Interviewer: A tyrosine flanked by prolines is the only aromatic residue at this site on molybdopterin-guanine dinucleotide biosynthesis protein B, from Eubacteriales.

The target sequence: MNKNPLIVGITGVKNSGKTTLMEKLIQALSARGLKVASIKHDAHQFVADTPGTDSYRHKAAGAFASIIFDKDKFLLVKDGSFDIPDMLPFFKGADIVLIEGAKQTPYPKLEALRKGNSETPITPTNQLIALMTDTEYQVNGVPSLDINDVEGAIKVILSLMP

The starting minibinder, 71 residues long: MSWDEFTDEELEEIIRRLERNARTYEELAKTSDPEYYGEMYRALRDAYRRLKKYYEKLLAYRKKKGLKPKR

Structure prediction before any mutation:
Amino acid sequence: MNKNPLIVGITGVKNSGKTTLMEKLIQALSARGLKVASIKHDAHQFVADTPGTDSYRHKAAGAFASIIFDKDKFLLVKDGSFDIPDMLPFFKGADIVLIEGAKQTPYPKLEALRKGNSETPITPTNQLIALMTDTEYQVNGVPSLDINDVEGAIKVILSLMP
Amino acid sequence: MSWDEFTDEELEEIIRRLERNARTYEELAKTSDPEYYGEMYRALRDAYRRLKKYYEKLLAYRKKKGLKPKR
């Protein structure tokens, strides 16, 4: 049996730098030869497909789901009510899944906390494995790393892996 | 993160907290559906204990070498 991937959340309020941190983590982990998958848990509506394509038009016509694929990749758009566990089968074979958002999940989290944006973390402290911050905020028993310390964040993430 | 970023006291608290969190997941696993949520919580317990071990090794290395943190 293949192992389940390690799952880590990247949290923070809007404009906290979490998307930049997410991108840098994906780049650094992939450069180390790991297969990295990502989930964006967006609370707002999003545009999933390219308007005007055939697959977009199928969905717009009322298909509850559509797929477009080629020899290397696919895109699925599907109506429904979903949670993170519903997504995980798509990532079989990944070493790590990074989730941007998802503070409401049980997974360990790195939180981005940027000065002038928020003064306190939003992640439950029992899930917070590191605080990536340019503030002086401290959580007892949670390491605070410089907001730009991607190498430090990678070491924390890799230390969670078997 | 490096061996000199944290005081001994900070490292000890990180270690204690990670074990406390691992135990929380252990208890959740006992009261959850064993095939899905139970398996997930046991994996999280183990991940927290692996991270705990990383900090234990860092503290042990510093003590063995007589090294002092920056602070």

How do they meet?

Designer: The binder's second helix lies against the target's Pro106, Tyr107 and Pro108 and its C-terminal region, while the first helix meets loops around target Asn126 and Gly141. Every structure and outcome here is a computed prediction, untested by experiment.

Interviewer: Binder Leu51, in the second helix, rests on target Ile129, Val156 and Leu160 and shares a backbone hydrogen bond with Ser159. Would ordering Leu51 to Met give me a better binder?

Designer: No, a far worse one is predicted, with no reliable placement on the target. This hydrophobic patch may prefer leucine's compact branch to a longer, flexible chain.

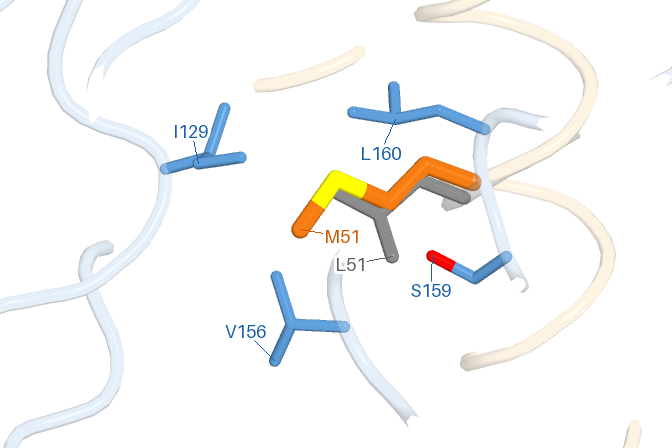
Leu51 to Met, with the old side chain gray, the new one orange, and target Ile129, Val156, Ser159 and Leu160 blue. Dashes in these pictures mark polar contacts in a single prediction; some don't hold up in repeat predictions, and the text doesn't count them.

Interviewer: Next door, binder Arg50 hydrogen-bonds to the backbone of target Leu160 and Met161 and touches Pro162. Briefly: Arg50 to Lys and binding?

Designer: It is predicted to impair it severely, leaving the bound arrangement uncertain. Lysine keeps the charge, so arginine's flat hydrogen-bonding group probably matters more.

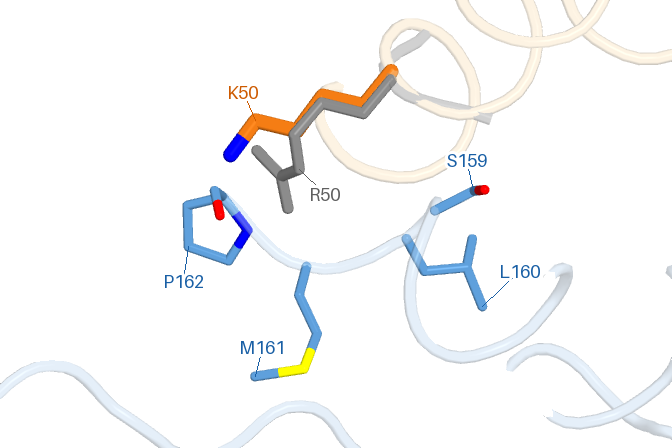
Arg50 to Lys, overlaid on the earlier pose beside target Leu160, Met161 and Pro162.

Interviewer: Binder Met40, early in the second helix, lies against target Pro106 and Tyr107. Does Met40 to Phe reduce binding?

Designer: Yes, predicted binding falls sharply, and no convincing complex emerges. A rigid ring may be unable to follow a surface that methionine bends around.

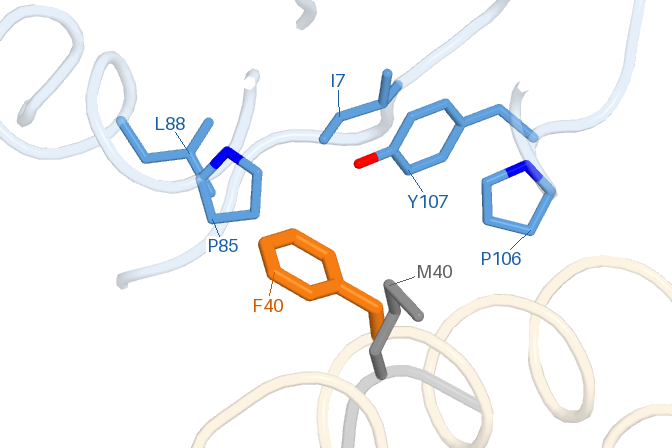
Met40 to Phe near target Pro85, Pro106 and Tyr107.

Interviewer: In the same helix, Ala47 touches target Leu160. Is the interaction likely to be reinforced by Ala47 to Val?

Designer: No, it is expected to be badly undermined, with no dependable docking. Valine branches close to the backbone, which could crowd the contact or strain the helix.

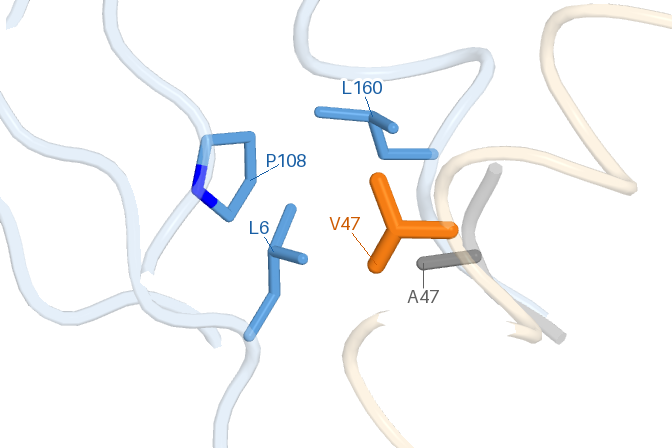
Ala47 to Val, overlaid on the earlier pose near target Leu6, Pro108 and Leu160.

Interviewer: Binder Arg17, in the first helix, hydrogen-bonds to the backbone of target Thr125 and leans on Gly141 and Val142, while Arg50 holds the target's tail. Would ordering Arg17 to Lys with Arg50 to Lys give me a better binder?

Designer: No, a much worse one is predicted, without a trustworthy position. The replacement at 50 is already damaging alone, so this says little about 17.

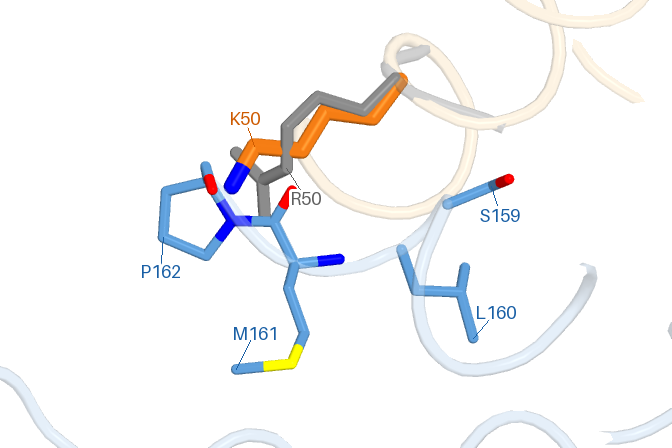
Arg50 to Lys from the paired design, overlaid on the earlier pose by target Leu160, Met161 and Pro162.

Interviewer: Binder Glu5, in the opening loop, has no lasting contact. Tyr48, in the second helix, touches target Pro108 and Ile129 and hydrogen-bonds to the Asn126 backbone. What do Glu5 to Gln and Tyr48 to Trp together do to binding?

Designer: They improve predicted binding, and this becomes the working design. Gln5 meets target Pro143 and hydrogen-bonds to the Ser144 backbone. Trp48 gives up tyrosine's hydrogen bond but spreads across target Pro108, Asn126, Gln127 and Ile129. The broader ring, the new loop contact or both could be responsible.

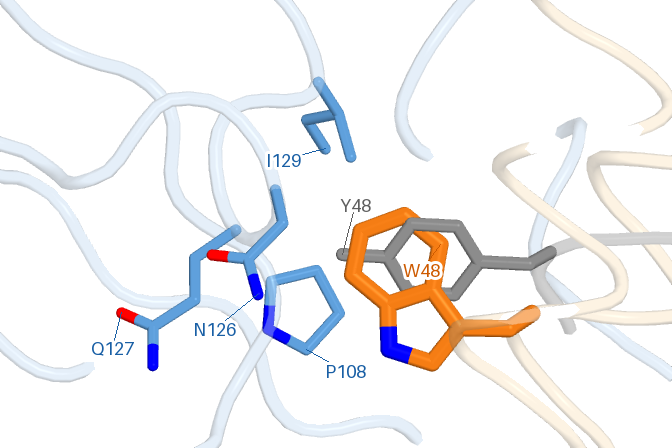
Tyr48 to Trp among target Pro108, Asn126, Gln127 and Ile129.

Interviewer: Binder Asn21, in the first helix, hydrogen-bonds to the backbone of target Asn126. Does Asn21 to Ile reduce binding?

Designer: No, it increases predicted binding, and the working design keeps it. Isoleucine rests against Asn126, and binder Glu13 and Ile14 gain contacts with target Asn140 and Pro143, though the opening loop loses some. Nonpolar packing may be worth more here than a hydrogen bond that competes with water.

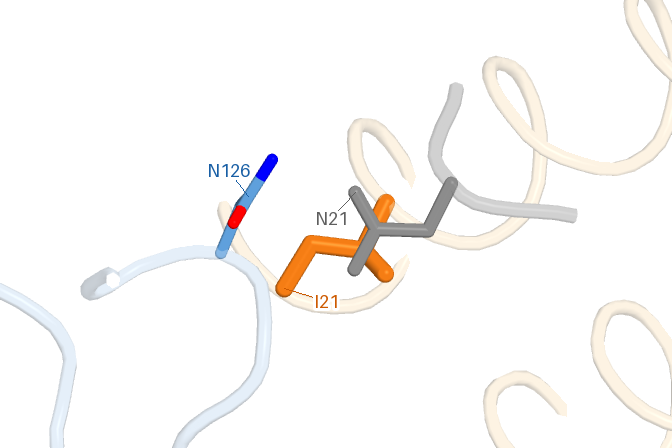
Asn21 to Ile beside target Asn126.

Interviewer: Binder Glu13, in the first helix, hydrogen-bonds to target Asn140 and touches Gly141, and Arg50 still bonds to the backbone of target Leu160 and Met161. Is the interaction likely to be reinforced by Glu13 to Lys with Arg50 to Asn?

Designer: No, it is predicted to stay about as it is, so neither is kept. Lys13 makes no persistent contact, while Asn50 retains the bond to Leu160. Its flat amide may partly stand in for arginine, though the pairing obscures each replacement's effect.

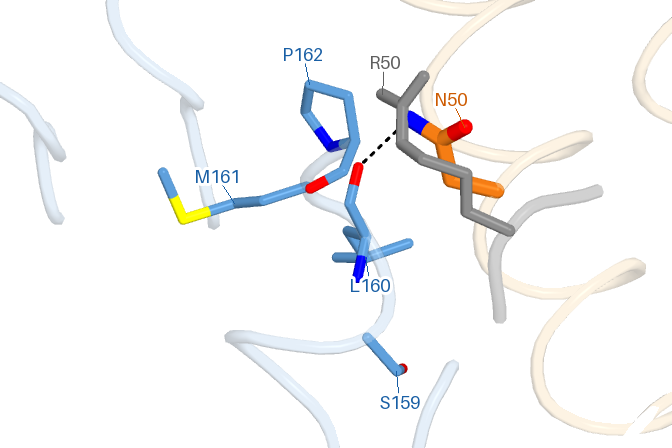
Arg50 to Asn beside target Leu160, Met161 and Pro162.

Interviewer: Back to binder Ala47, against target Leu160. Would ordering Ala47 to Arg give me a better binder than I have now?

Designer: No, the prediction is far worse. Arginine hydrogen-bonds to the backbone of target Asn4 and Leu160 and touches Leu6, but binder Leu51 loses target Val156. Taken with valine, this suggests that position 47 needs to stay small.

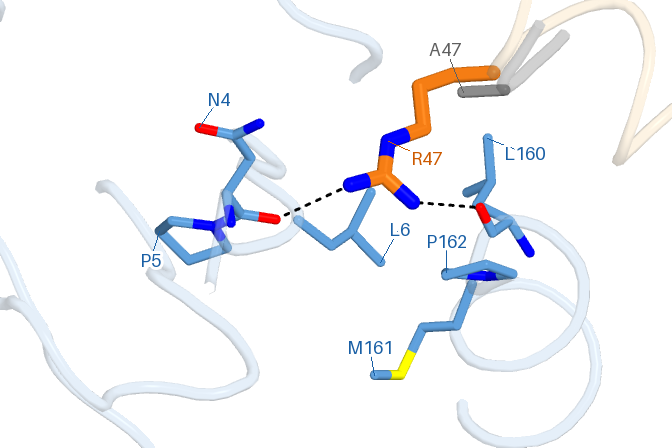
Ala47 to Arg near target Asn4, Leu6 and Leu160.

Interviewer: Binder Leu51 sits on target Ile129, Val156 and Leu160. Briefly: Leu51 to Gln and binding?

Designer: It greatly impairs modelled binding. Glutamine keeps Leu160 and has a backbone hydrogen bond with target Ser159, but loses Ile129 and Val156. A polar amide is probably a poor match for that greasy patch.

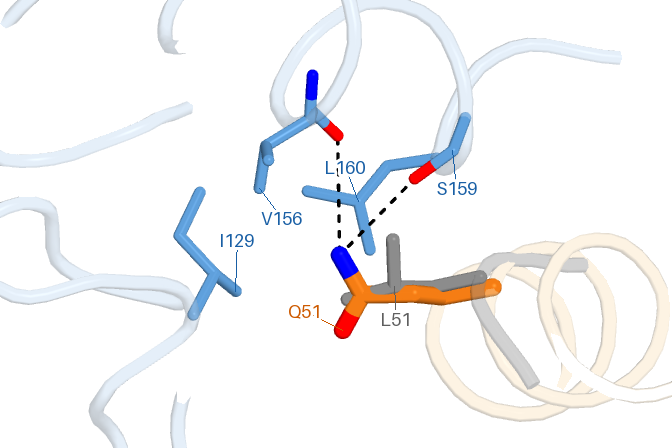
Leu51 to Gln facing target Ile129, Val156, Ser159 and Leu160.

Interviewer: In the working design, Trp48 covers target Pro108, Gln127, Leu128 and Ile129. Does Trp48 to His reduce binding?

Designer: Yes, a large reduction is predicted. Histidine holds on to Pro108 alone, so the smaller, more polar ring seems unable to bridge the two target loops.

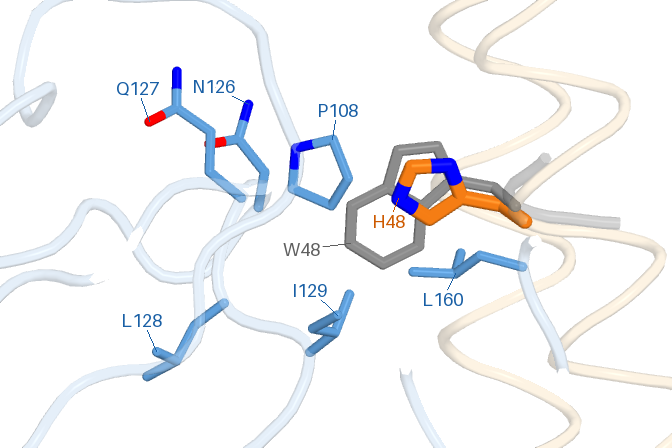
Trp48 to His among target Pro108, Gln127, Leu128 and Ile129.

Interviewer: Binder Leu44, in the second helix, presses on target Pro106 and Tyr107. Is the interaction likely to be reinforced by Leu44 to Ile?

Designer: Yes, it is predicted to be reinforced, and Ile44 joins the working design. It touches the same residues, but the binder shifts: its Gln5 and Phe6 gain contacts along target Gly141 to Pro143, while its Glu13 and Ile14 lose Asn140 and Pro143. Different branching may seat the helix better, though the local contacts don't explain the gain.

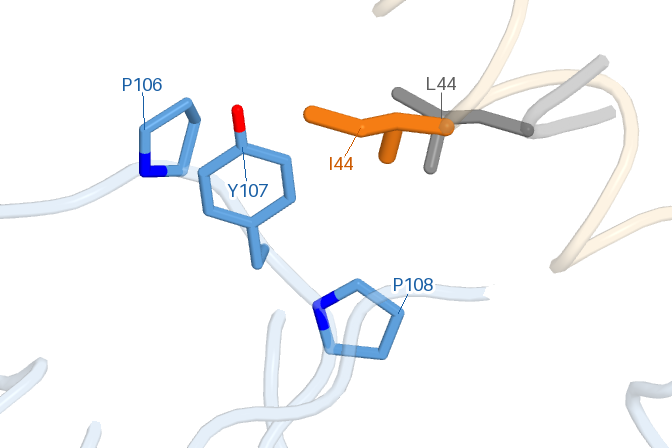
Leu44 to Ile against target Pro106, Tyr107 and Pro108.

Interviewer: Binder Phe6, in the opening loop, now lies along target Gly141, Val142 and Pro143. Would ordering Phe6 to Tyr give me a better binder?

Designer: No, a much worse one is expected. Tyrosine only grazes Pro143, and binder Gln5 loses that proline. The added hydroxyl may be hard to accommodate where the plain ring lies.

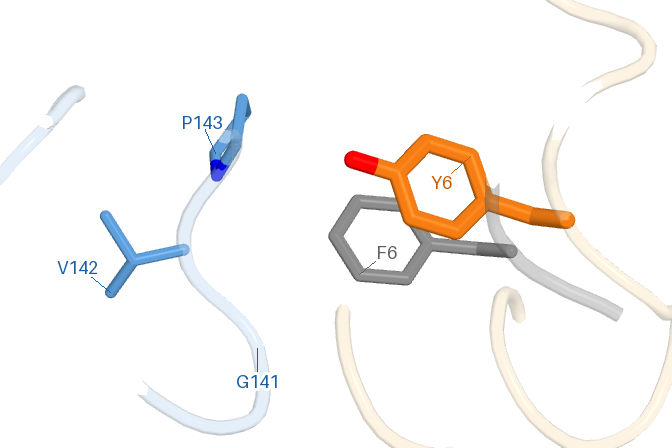
Phe6 to Tyr beside target Gly141, Val142 and Pro143.

Interviewer: Binder Arg17 now only brushes target Thr125, Asn126, Gly141 and Val142. Briefly: Arg17 to Tyr and binding?

Designer: It impairs computed binding severely. Tyrosine skims Thr125 and Asn126, and binder Gln5 slips off target Pro143. Such faint contacts don't readily explain so large a drop.

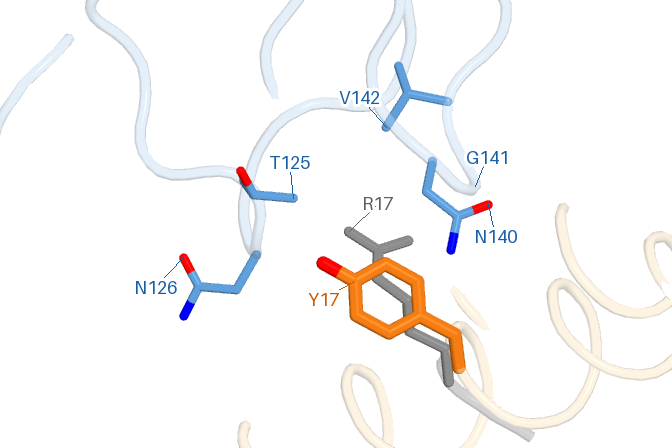
Arg17 to Tyr near target Thr125, Asn126, Gly141 and Val142.

Interviewer: Binder Tyr55, in the second helix, just reaches target Pro143. Does Tyr55 to Phe reduce binding?

Designer: Yes, it reduces predicted binding. Phenylalanine has no stable contact, and binder Phe6 loses target Val142. The hydroxyl may help position this edge of the interface, although no hydrogen bond to the target accounts for it.

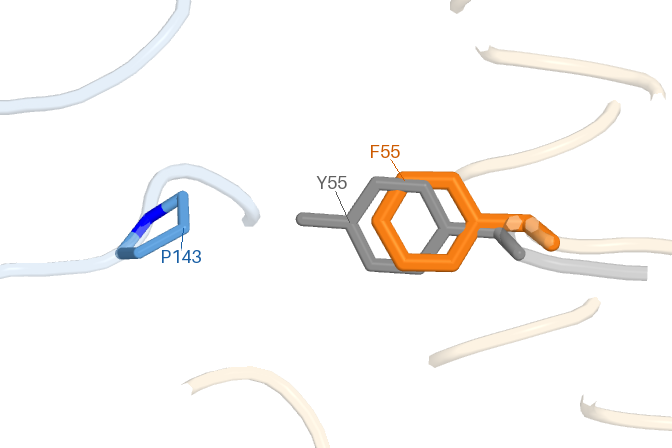
Tyr55 to Phe near target Pro143.

Interviewer: Binder Tyr36, in the loop between the helices, touches target Pro85 and hydrogen-bonds to Asp86. Arg50 bonds to the backbone of target Leu160 and lies along Met161 and Pro162. Are Tyr36 to Met and Arg50 to Val together likely to reinforce the interaction?

Designer: No, they are predicted to undermine it heavily. Met36 makes no sustained contact, and Val50 touches target Leu6 and Leu160 without the hydrogen bond. Losing either polar anchor could be the cause.

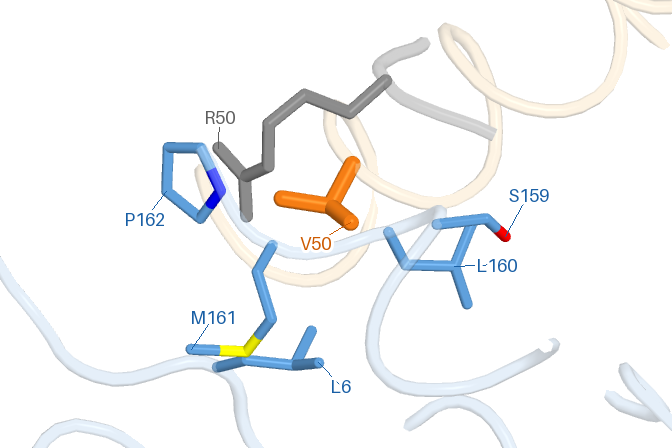
Arg50 to Val near target Leu6, Leu160, Met161 and Pro162.

Interviewer: Take binder Tyr55 again, with its light touch on target Pro143. Would ordering Tyr55 to Glu give me a better binder?

Designer: No, a far worse one is predicted, with no well-defined complex. Removing the ring and placing a charge near a nonpolar proline may both be costly.

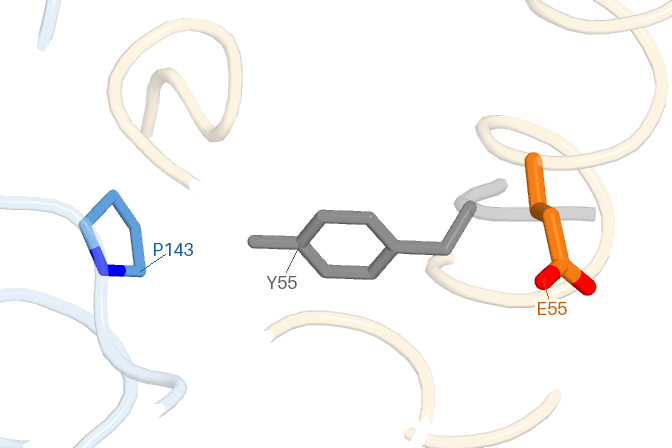
Tyr55 to Glu, overlaid on the earlier pose near target Pro143.

Interviewer: Binder Phe6 covers target Gly141 to Pro143, and Ile21 rests on target Asn126. What do Phe6 to Leu and Ile21 to Ala together do to binding?

Designer: They are predicted to impair it. The binder's Leu6 finds no steady partner, and Ala21 scarcely reaches Asn126. Both smaller side chains probably give up useful packing, but their shares can't be separated.

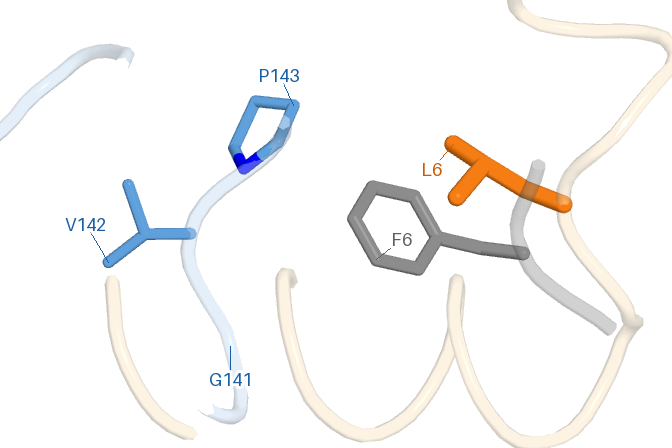
Phe6 to Leu beside target Gly141, Val142 and Pro143.

Interviewer: Which design comes out best overall?

Designer: The working design carrying Glu5 to Gln, Asn21 to Ile, Leu44 to Ile and Tyr48 to Trp. It is predicted to bind far better than the start, with a confidently modelled interface.

Its sequence: MSWDQFTDEELEEIIRRLERIARTYEELAKTSDPEYYGEMYRAIRDAWRRLKKYYEKLLAYRKKKGLKPKR

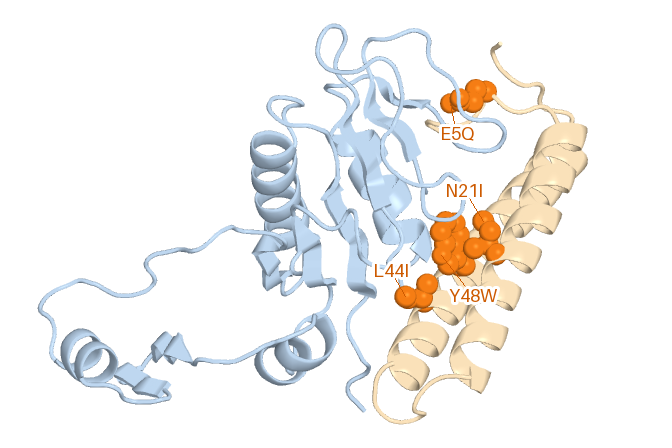
The whole final complex, with the target pale blue, the binder pale orange and the side chains that differ from the start as orange spheres.

Interviewer: So what does this target want from a binder?

Designer: The predictions favor a closely fitted hydrophobic face on the second helix. That means flexible Met40 and branched Ile44 against target Pro106 and Tyr107, a small Ala47, a broad ring such as Trp48 spanning target Pro108 and Ile129, and Leu51 on target Ile129 and Leu160.

Around that core, they favor Phe6 along target Gly141 to Pro143, Ile21 against target Asn126, and a flat hydrogen-bond donor at 50 for the backbone of target Leu160, either arginine or possibly asparagine. Binder Gln5 and Tyr36 add hydrogen bonds whose separate worth is unknown, and Arg17 and Tyr55 are best kept despite their faint contacts.

They disfavor extra bulk at 47, phenylalanine at 40, a small ring at 48, lysine at 50, a polar or unbranched chain at 51 and a hydroxyl on the ring at 6. Even replacements between similar residues can carry a large predicted cost on this surface, so shape deserves as much attention as chemical class.